# Nanobody mutants against gamma-L-glutamyl-butirosin B gamma-glutamyl cyclotransferase

Target, from Bacillota: MTKKIFVYGSLMEDLFNHEKYLKGKVISRKYARTKGELYHLTKCGYPAMIEGTDYICGELIEVCDYENTLKELDAMEHFFGEGNPNNEYNRKIIKVQLLDNGKEELANAYIYNAKDMLELKQNNPYIKNGDWRSFLEKKKLQIKALA

Starting nanobody, numbered sequentially: QVQLVESGGGLVQAGDSLRLSCAASGRAIGQSTFAWFRQAPGKEREFVAAIIWFADVTYYADSVRGRFTISKDNAKNTVNLRMNSLKSEDTAIYYCAATPATDVELIRGPESYSYWGQGTQVTVSS

Co-folded model of the target and the binder:
């Protein structure tokens, strides 16, 4: 049973929810990727990973106090249990590939529970390179240029 | 996904300074724009100032530019409004609001904000 988590959004190092939920708890962090498609949810301000054949960049983390940390992340991601139709994200075990050595590992990740796939794809920017951190940095630069 | 609570209002004299604070909670704070609006009796809510949290970009209504400063505190998860050189026309209920929008035209309009605090009264006497 894996005790590692793949994070690809606001829980990544130096991003807002990393400070709130993971500060002082990360034992190890490695850059990793997984297969999928990544969208930015414009009305929510956070990303959505769904199944797909592109690559999503993220971080494979190991945390202390794993069971309590996972309960807090489940609550934050609105994961109420496997198979619950009201889940905003579904926590699933996925395969990730470490960027430094190419090895594959299993990790828990939060997969977006799209209620309407067409609405998701039509109304939200697709993040082609799967890198939400760089998407945010580009958005920040664009906002500053217009200010 | 964001909850907001204002504090720091009160009764002050013209020319005084006052600091309002907006305590924010929720998972979307880092990707939100926060704004202060105010509403004087018999008037519509009016834009005062905004900050786009992750970008540190600020906007001000012309009536407050140079006198008011909006800022954020990452440690406390607060959005603050320092109000200097207060005038009687600054008397209003001040509201904190949040939106994921970052477009300047949307940021100035109250209809673009989904989350609101309950407001704090600022009264400036001469």
């Amino acid at each position: 049973m894996t005790k590692k988590i793949f994070v690809y959004g606001s829980l990544m190092e130096d991003l807002f929810n990393h400070e709130k939920y993971l500060k002082g708890k990360v034992i190890s962090r490695k850059y990793a990727r997984t297969k999928g498609e990544l969208y930015h949810l414009t009305k929510c301000g956070y990303p959505a990973m769904i199944e797909g054949t592109d690559y999503i960049c993220g971080e494979l983390i190991e945390v202390c106090d794993y069971e309590n940390t996972l309960k807090e992340l489940d609550a934050m991601e609105h994961f109420f249990g496997e198979g619950n139709p009201n889940n905003e994200y579904n926590r699933k075990i996925i395969k990730v590939q470490l960027l430094d050595n190419g090895k594959e590992e299993l990790a828990n990740a939060y997969i977006y529970n799209a209620k309407d796939m067409l609405e998701l794809k039509q109304n939200n920017p697709y993040i082609k390179n799967g890198d939400w951190r760089s998407f945010l940095e580009k958005k920040k630069l664009q906002i500053k240029a217009l200010a | 996904q964001v909850q907001l609570v204002e504090s720091g209002g009160g009764l002050v004299q013209a020319g005084d300074s006052l600091r309002l604070s907006c305590a924010a909670s929720g998972r979307a704070i880092g990707q939100s724009t926060f704004a202060w609006f105010r509403q004087a009796p018999g008037k519509e809510r009016e834009f005062v100032a905004a900050i786009i949290w992750f970008a540190d970009v600020t906007y001000y209504a012309d009536s407050v530019r140079g006198r008011f400063t909006i800022s954020k505190d990452n440690a406390k998860n607060t959005v603050n409004l320092r109000m200097n050189s207060l005038k009687s026309e600054d008397t209003a209920i001040y509201y904190c609001a949040a939106t994921p929008a970052t477009d300047v035209e949307l940021i100035r309009g109250p209809e673009s904000y989904s989350y609101w605090g309950q407001g704090t009264q600022v009264t400036v006497s001469s």

All structures and binding outcomes here came from prediction, and none was measured.

## Across the three CDRs

The first mutant changed the binder's Gln31 to Gly and Val57 to Thr. Predicted target engagement fell relative to the parent, the best design so far. In CDR1, Gln31 had rested on target Gly45 and Trp132, while Val57 in CDR2 had met target Ile143, Lys144 and Ala147. No reliable pose emerged, and either the missing side chain or the added polarity could have been responsible.

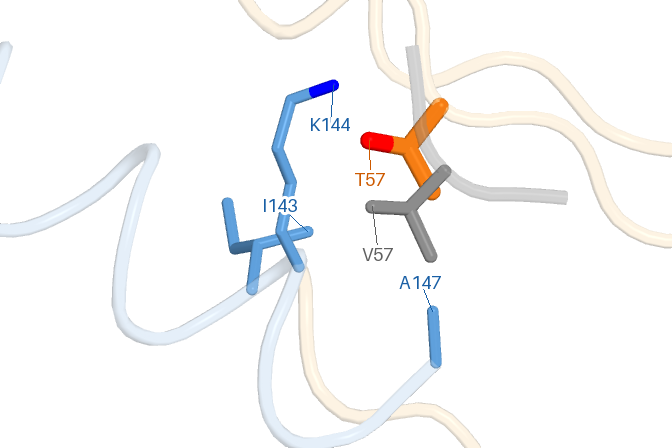
Val57 to Thr near target Ile143, Lys144 and Ala147, with the old side chain gray, the new one orange and target residues blue. Throughout, dashed lines are the polar contacts of just the one model drawn; the text counts only contacts that most of the models share.

Ala101 to Tyr, in CDR3, appeared to impair modelled binding. The alanine had made no consistent contact. The tyrosine lay against target Arg133, Ser134 and Glu137, but the nanobody had docked differently, so these contacts were no simple addition to the original interface.

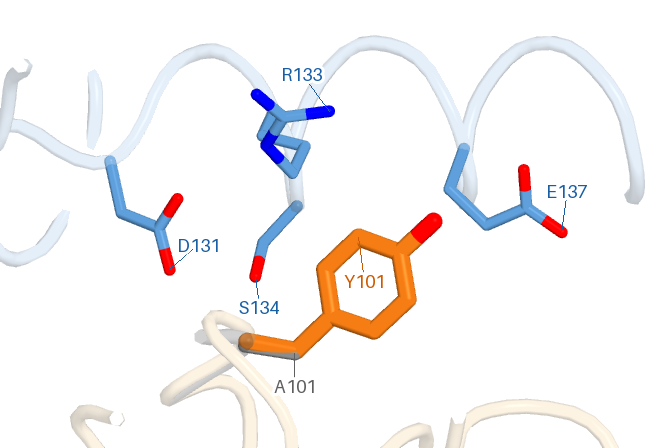
Ala101 to Tyr near target Arg133, Ser134 and Glu137, with the old binder overlaid on the new pose.

With Gly30 to Glu and Val57 to Leu, the binder was expected to underperform the parent badly. Gly30 had only grazed target Phe16, and no pose could be trusted afterward. A charge beside that ring, or a longer side chain against target Ile143, may have fitted poorly.

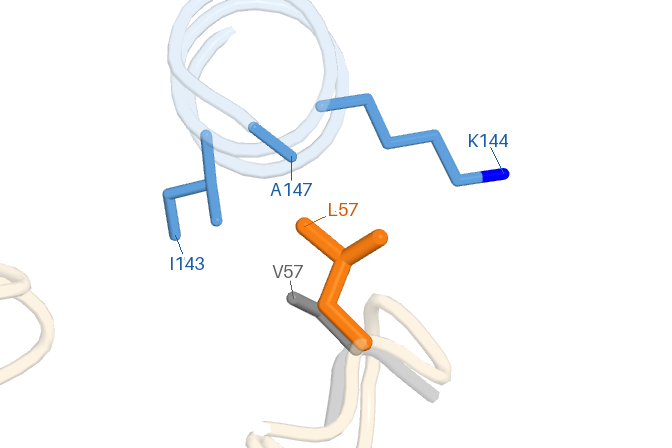
Val57 to Leu near target Ile143, Lys144 and Ala147.

Gln31 to Leu with Tyr59 to Asn reduced predicted engagement. Leu31 lost the contacts with target Gly45 and Trp132, and the binder's Ile29 left target Phe16. Position 59, in CDR2, gave up only a faint touch on target Ala147, so the larger visible loss was in CDR1.

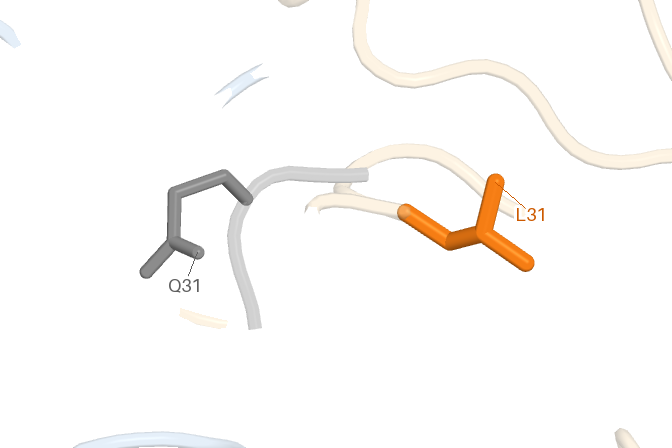
Gln31 to Leu, with the old binder overlaid on the new pose and no target residue close enough to draw.

## CDR2 and the target's C-terminal helix

Phe54 to Trp with Ala55 to Asp appeared to impair modelled binding severely. Both original residues had sat against target Lys140 and Ile143, with Phe54 also reaching Lys139. The mutant had no dependable pose. The nearby lysines might seem to invite an acid, but their long stems also offer a nonpolar surface, which extra bulk or charge may have disturbed.

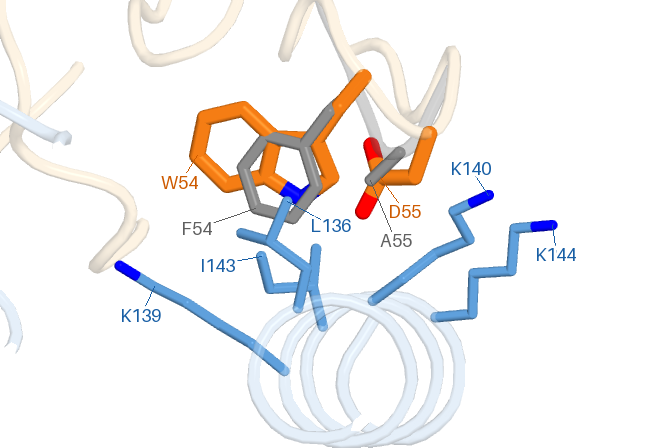
Phe54 to Trp and Ala55 to Asp, overlaid on the earlier pose near target Lys139, Lys140 and Ile143.

Carrying Phe54 to Leu alone, the binder was expected to trail the parent. Leucine kept target Lys139 and Lys140 but fell short of Ile143. Although the binder's Ala55 gained target Lys144, its Val57 lost Ile143, its Gln31 lost Trp132, and its Arg27 lost a backbone hydrogen bond to Asn17. A small CDR2 change thus seemed to unsettle CDR1.

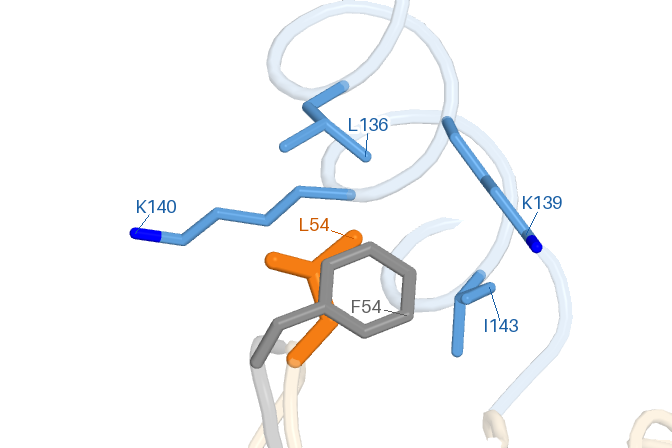
Phe54 to Leu near target Leu136, Lys139, Lys140 and Ile143.

Ile52 to Trp with Thr102 to Glu sharply reduced predicted engagement. These residues had converged on target Ile143 from CDR2 and CDR3, and the mutant could not be placed with confidence. Crowding or a charge against that hydrophobic side chain could explain it.

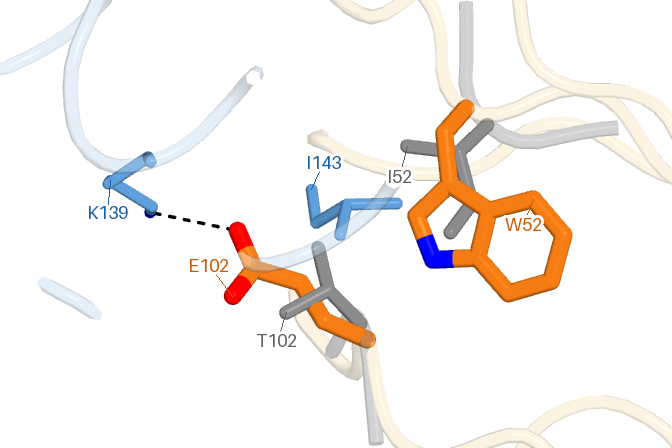
Thr102 to Glu and Ile52 to Trp near target Lys139 and Ile143.

## CDR1 and the CDR3 loop

Arg27 to Asn appeared to damage modelled binding severely, leaving no credible pose. This CDR1 arginine had lain along target Tyr46 and Met76, hydrogen bonded to Tyr46 and the Met76 backbone, and formed a salt bridge with Glu88. Its backbone had also bonded to target Asn17. Short, neutral asparagine presumably lacked the reach and charge for that network.

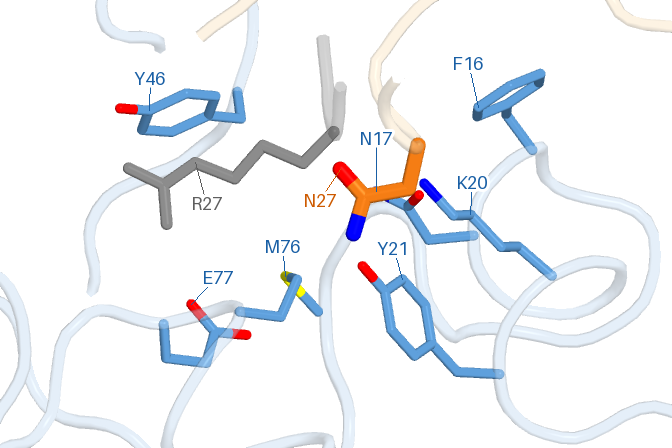
Arg27 to Asn, overlaid on the earlier pose near target Asn17, Tyr46 and Met76.

With Gly30 to Ile and Thr102 to Ser, the binder was expected to fall far behind the parent. Again no pose was convincing. Isoleucine may have crowded the spot by target Phe16 or strained a loop that relied on glycine, while serine lacked a methyl group that may have helped cover target Ile143.

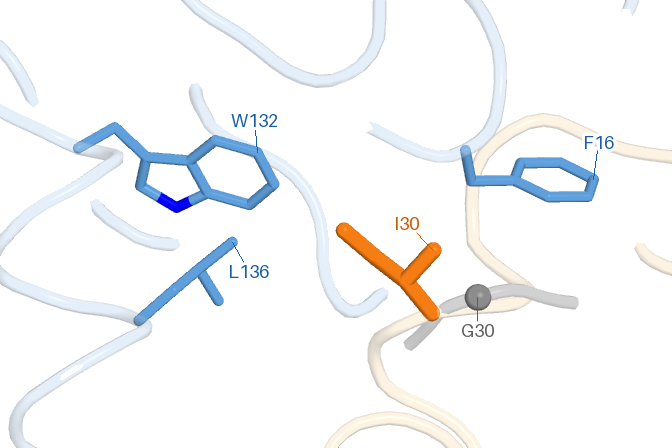
Gly30 to Ile near target Phe16, Trp132 and Leu136.

Gly26 to Ser, in CDR1, lowered predicted engagement. Glycine had just brushed target Phe16 and Lys20, whereas serine hydrogen bonded to Tyr21 and touched Met76 in a shifted pose. The binder's Gln31 gained a bond to the target Lys43 backbone and its Ala75 met Glu19. However, Gln31 left target Gly45 and Trp132, and Arg27 lost Asn17, which apparently outweighed the gains.

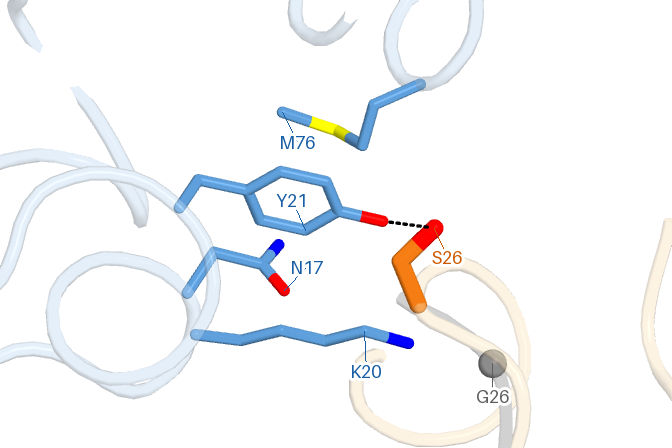
Gly26 to Ser near target Asn17, Lys20, Tyr21 and Met76.

Ala101 to Tyr with Gly109 to Pro appeared to improve modelled binding, and this mutant became the parent. Tyr101 now rested on target Thr42, while position 109 had no lasting contact before or after. Since the tyrosine alone had done worse, proline may have stiffened CDR3 into a shape that accommodated it. Proline was never tested alone.

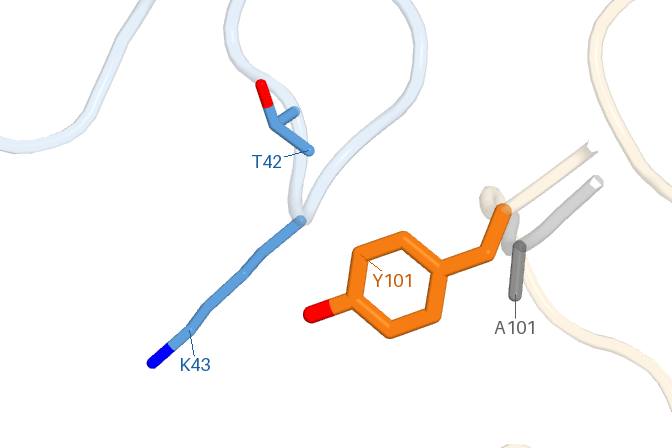
Ala101 to Tyr near target Thr42 and Lys43.

With Gly26 to Ser added to this new parent, the binder was expected to do far worse. A glancing contact with target Phe16 gave way to no reliable pose, and the contacts did not explain why.

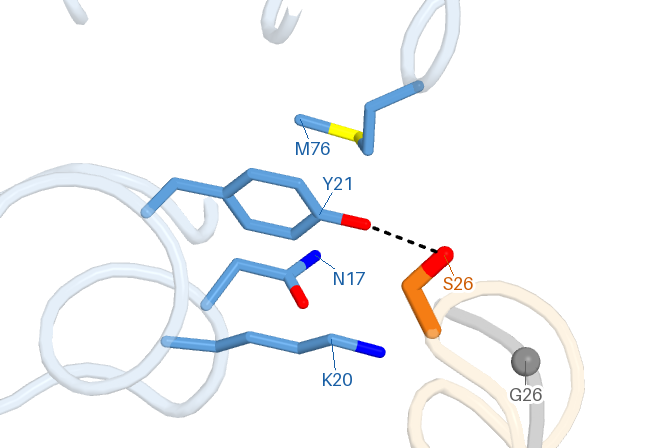
Gly26 to Ser near target Asn17, Lys20, Tyr21 and Met76.

## The CDR2 and CDR1 patches

Ala55 to Asp with Val57 to Tyr greatly reduced predicted engagement. Ala55 had touched target Ile143, and Val57 had covered Ile143, Lys144 and Ala147. In a different pose, Asp55 formed a salt bridge with target Arg33 and Tyr57 found no stable partner. The helix face seemed to prefer the small nonpolar pair.

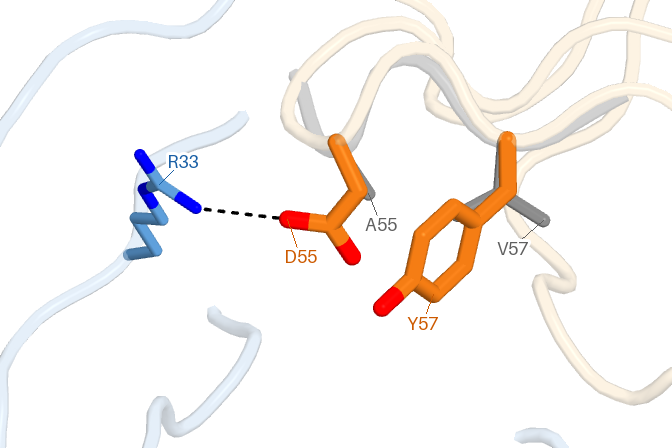
Val57 to Tyr and Ala55 to Asp near target Arg33, with the old binder overlaid on the new pose.

Phe54 to Leu, repeated on this parent, appeared to weaken modelled binding greatly. Leucine held target Leu136, Lys139 and Lys140 but again missed Ile143. The binder's Arg27 lost target Asn17, and its Gln31 traded packing on Gly45 and Trp132 for a hydrogen bond to the Cys44 backbone.

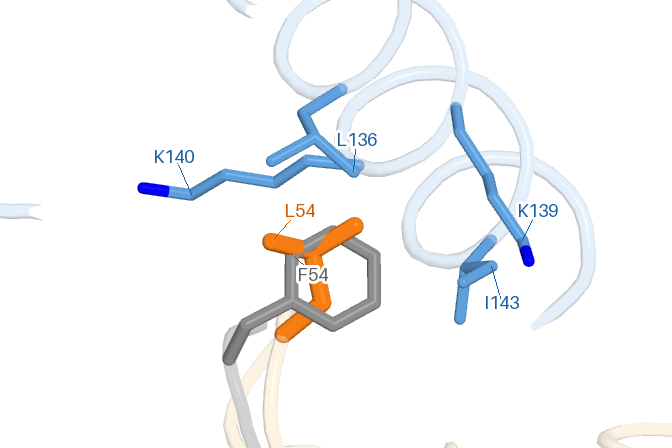
Phe54 to Leu near target Leu136, Lys139, Lys140 and Ile143.

With Gln31 to Thr and Phe54 to Leu together, the binder was expected to outbind the parent, and both changes were kept. Thr31 preserved the packing on target Gly45 and Trp132 and a hydrogen bond that Gln31 had made to the Gly45 backbone in the parent, and it added Phe16. Leu54 still missed target Ile143. The binder's Arg27 gained a bond to target His78 and its Ala55 gained Lys140 and Lys144, while its Ile29 lost Phe16 and its Thr102 lost Lys139. Only Thr31 separated this mutant from the previous one, suggesting that a compact polar residue kept CDR1 seated alongside Leu54.

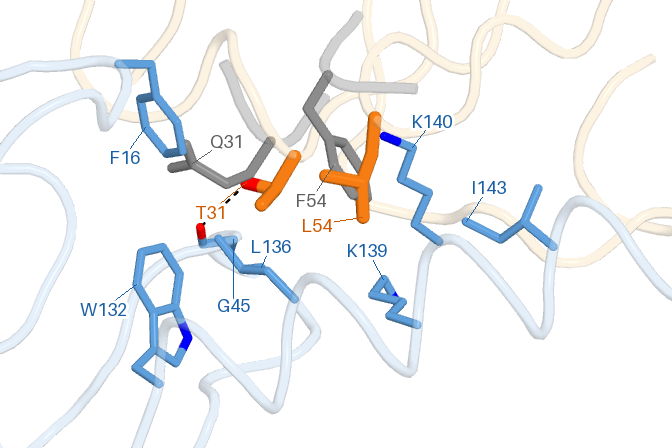
Gln31 to Thr and Phe54 to Leu near target Phe16, Gly45, Trp132, Leu136 and Lys140.

Leu54 back to Phe, with Ser112 to Gly, reduced predicted engagement. Phenylalanine regained target Ile143 but lost Leu136, while the binder's Arg27 lost target His78 and its Ala55 lost Lys144. Position 112 in CDR3 made no regular contact either way, though glycine could have loosened the loop, so neither change could be singled out.

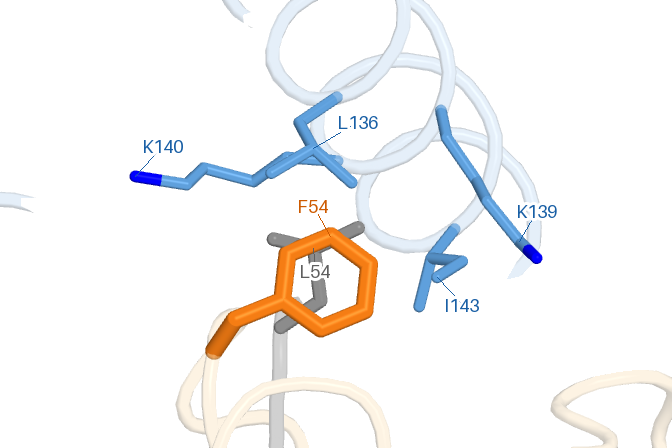
Leu54 to Phe near target Leu136, Lys139, Lys140 and Ile143.

Gly26 to Ser, on the parent carrying Thr31 and Leu54, appeared to strengthen modelled binding and was kept. Like the glycine, serine only skimmed target Asn17. The binder's Ala28 gained target Gly45 and its Ile29 recovered Phe16, though its Arg27 lost His78. Given its earlier results, serine probably acted through loop shape, in a way that depended on the surrounding sequence.

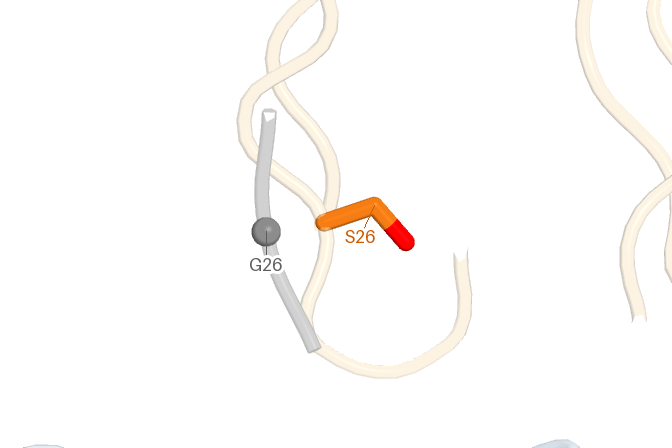
Gly26 to Ser, with no target residue close enough to draw.

## The interface as a whole

That last mutant was the best overall, carrying Ser26, Thr31, Leu54, Tyr101 and Pro109. It had a confidently modelled interface and was predicted to bind far better than the start.

Its sequence: QVQLVESGGGLVQAGDSLRLSCAASSRAIGTSTFAWFRQAPGKEREFVAAIIWLADVTYYADSVRGRFTISKDNAKNTVNLRMNSLKSEDTAIYYCAATPYTDVELIRPPESYSYWGQGTQVTVSS

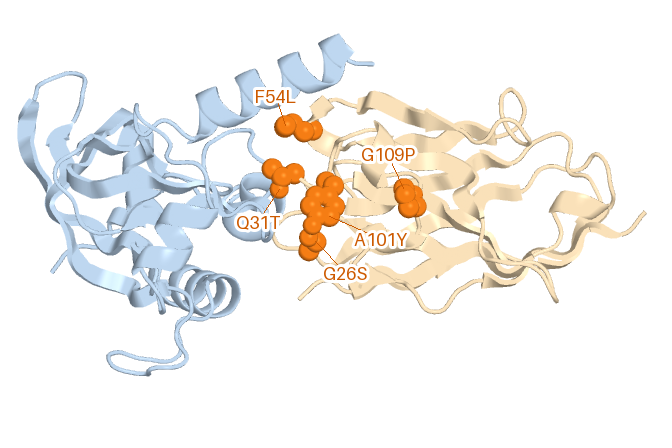
The final complex, with the target pale blue, the binder pale orange and side chains that differ from the start as orange spheres.

The predictions favored two anchoring patches. In CDR1, they favored the long, positive Arg27 against target Tyr46, Met76 and Glu88, nonpolar Ala28 and Ile29 on Gly45 and Phe16, and a small hydrogen-bonding Thr31 at the Gly45 backbone. On the helix, they favored modest, mostly nonpolar side chains: the binder's Ile52, Ala55, Val57 and Thr102 around target Ile143, and its Leu54 on Leu136, Lys139 and Lys140. The binder's Pro100 added contact with target Lys43.

They disfavored shortening Arg27 and, with less certainty because those changes came in pairs, replacing Gly30 or bringing acids or larger rings into the helix patch. New contacts that came with a displaced pose did not pay off. Ser26, Leu54 and Tyr101 each lowered predicted binding alone on the starting design, so the predictions supported them only in combination: Tyr101 with Pro109, Leu54 with Thr31, and Ser26 once those were in place.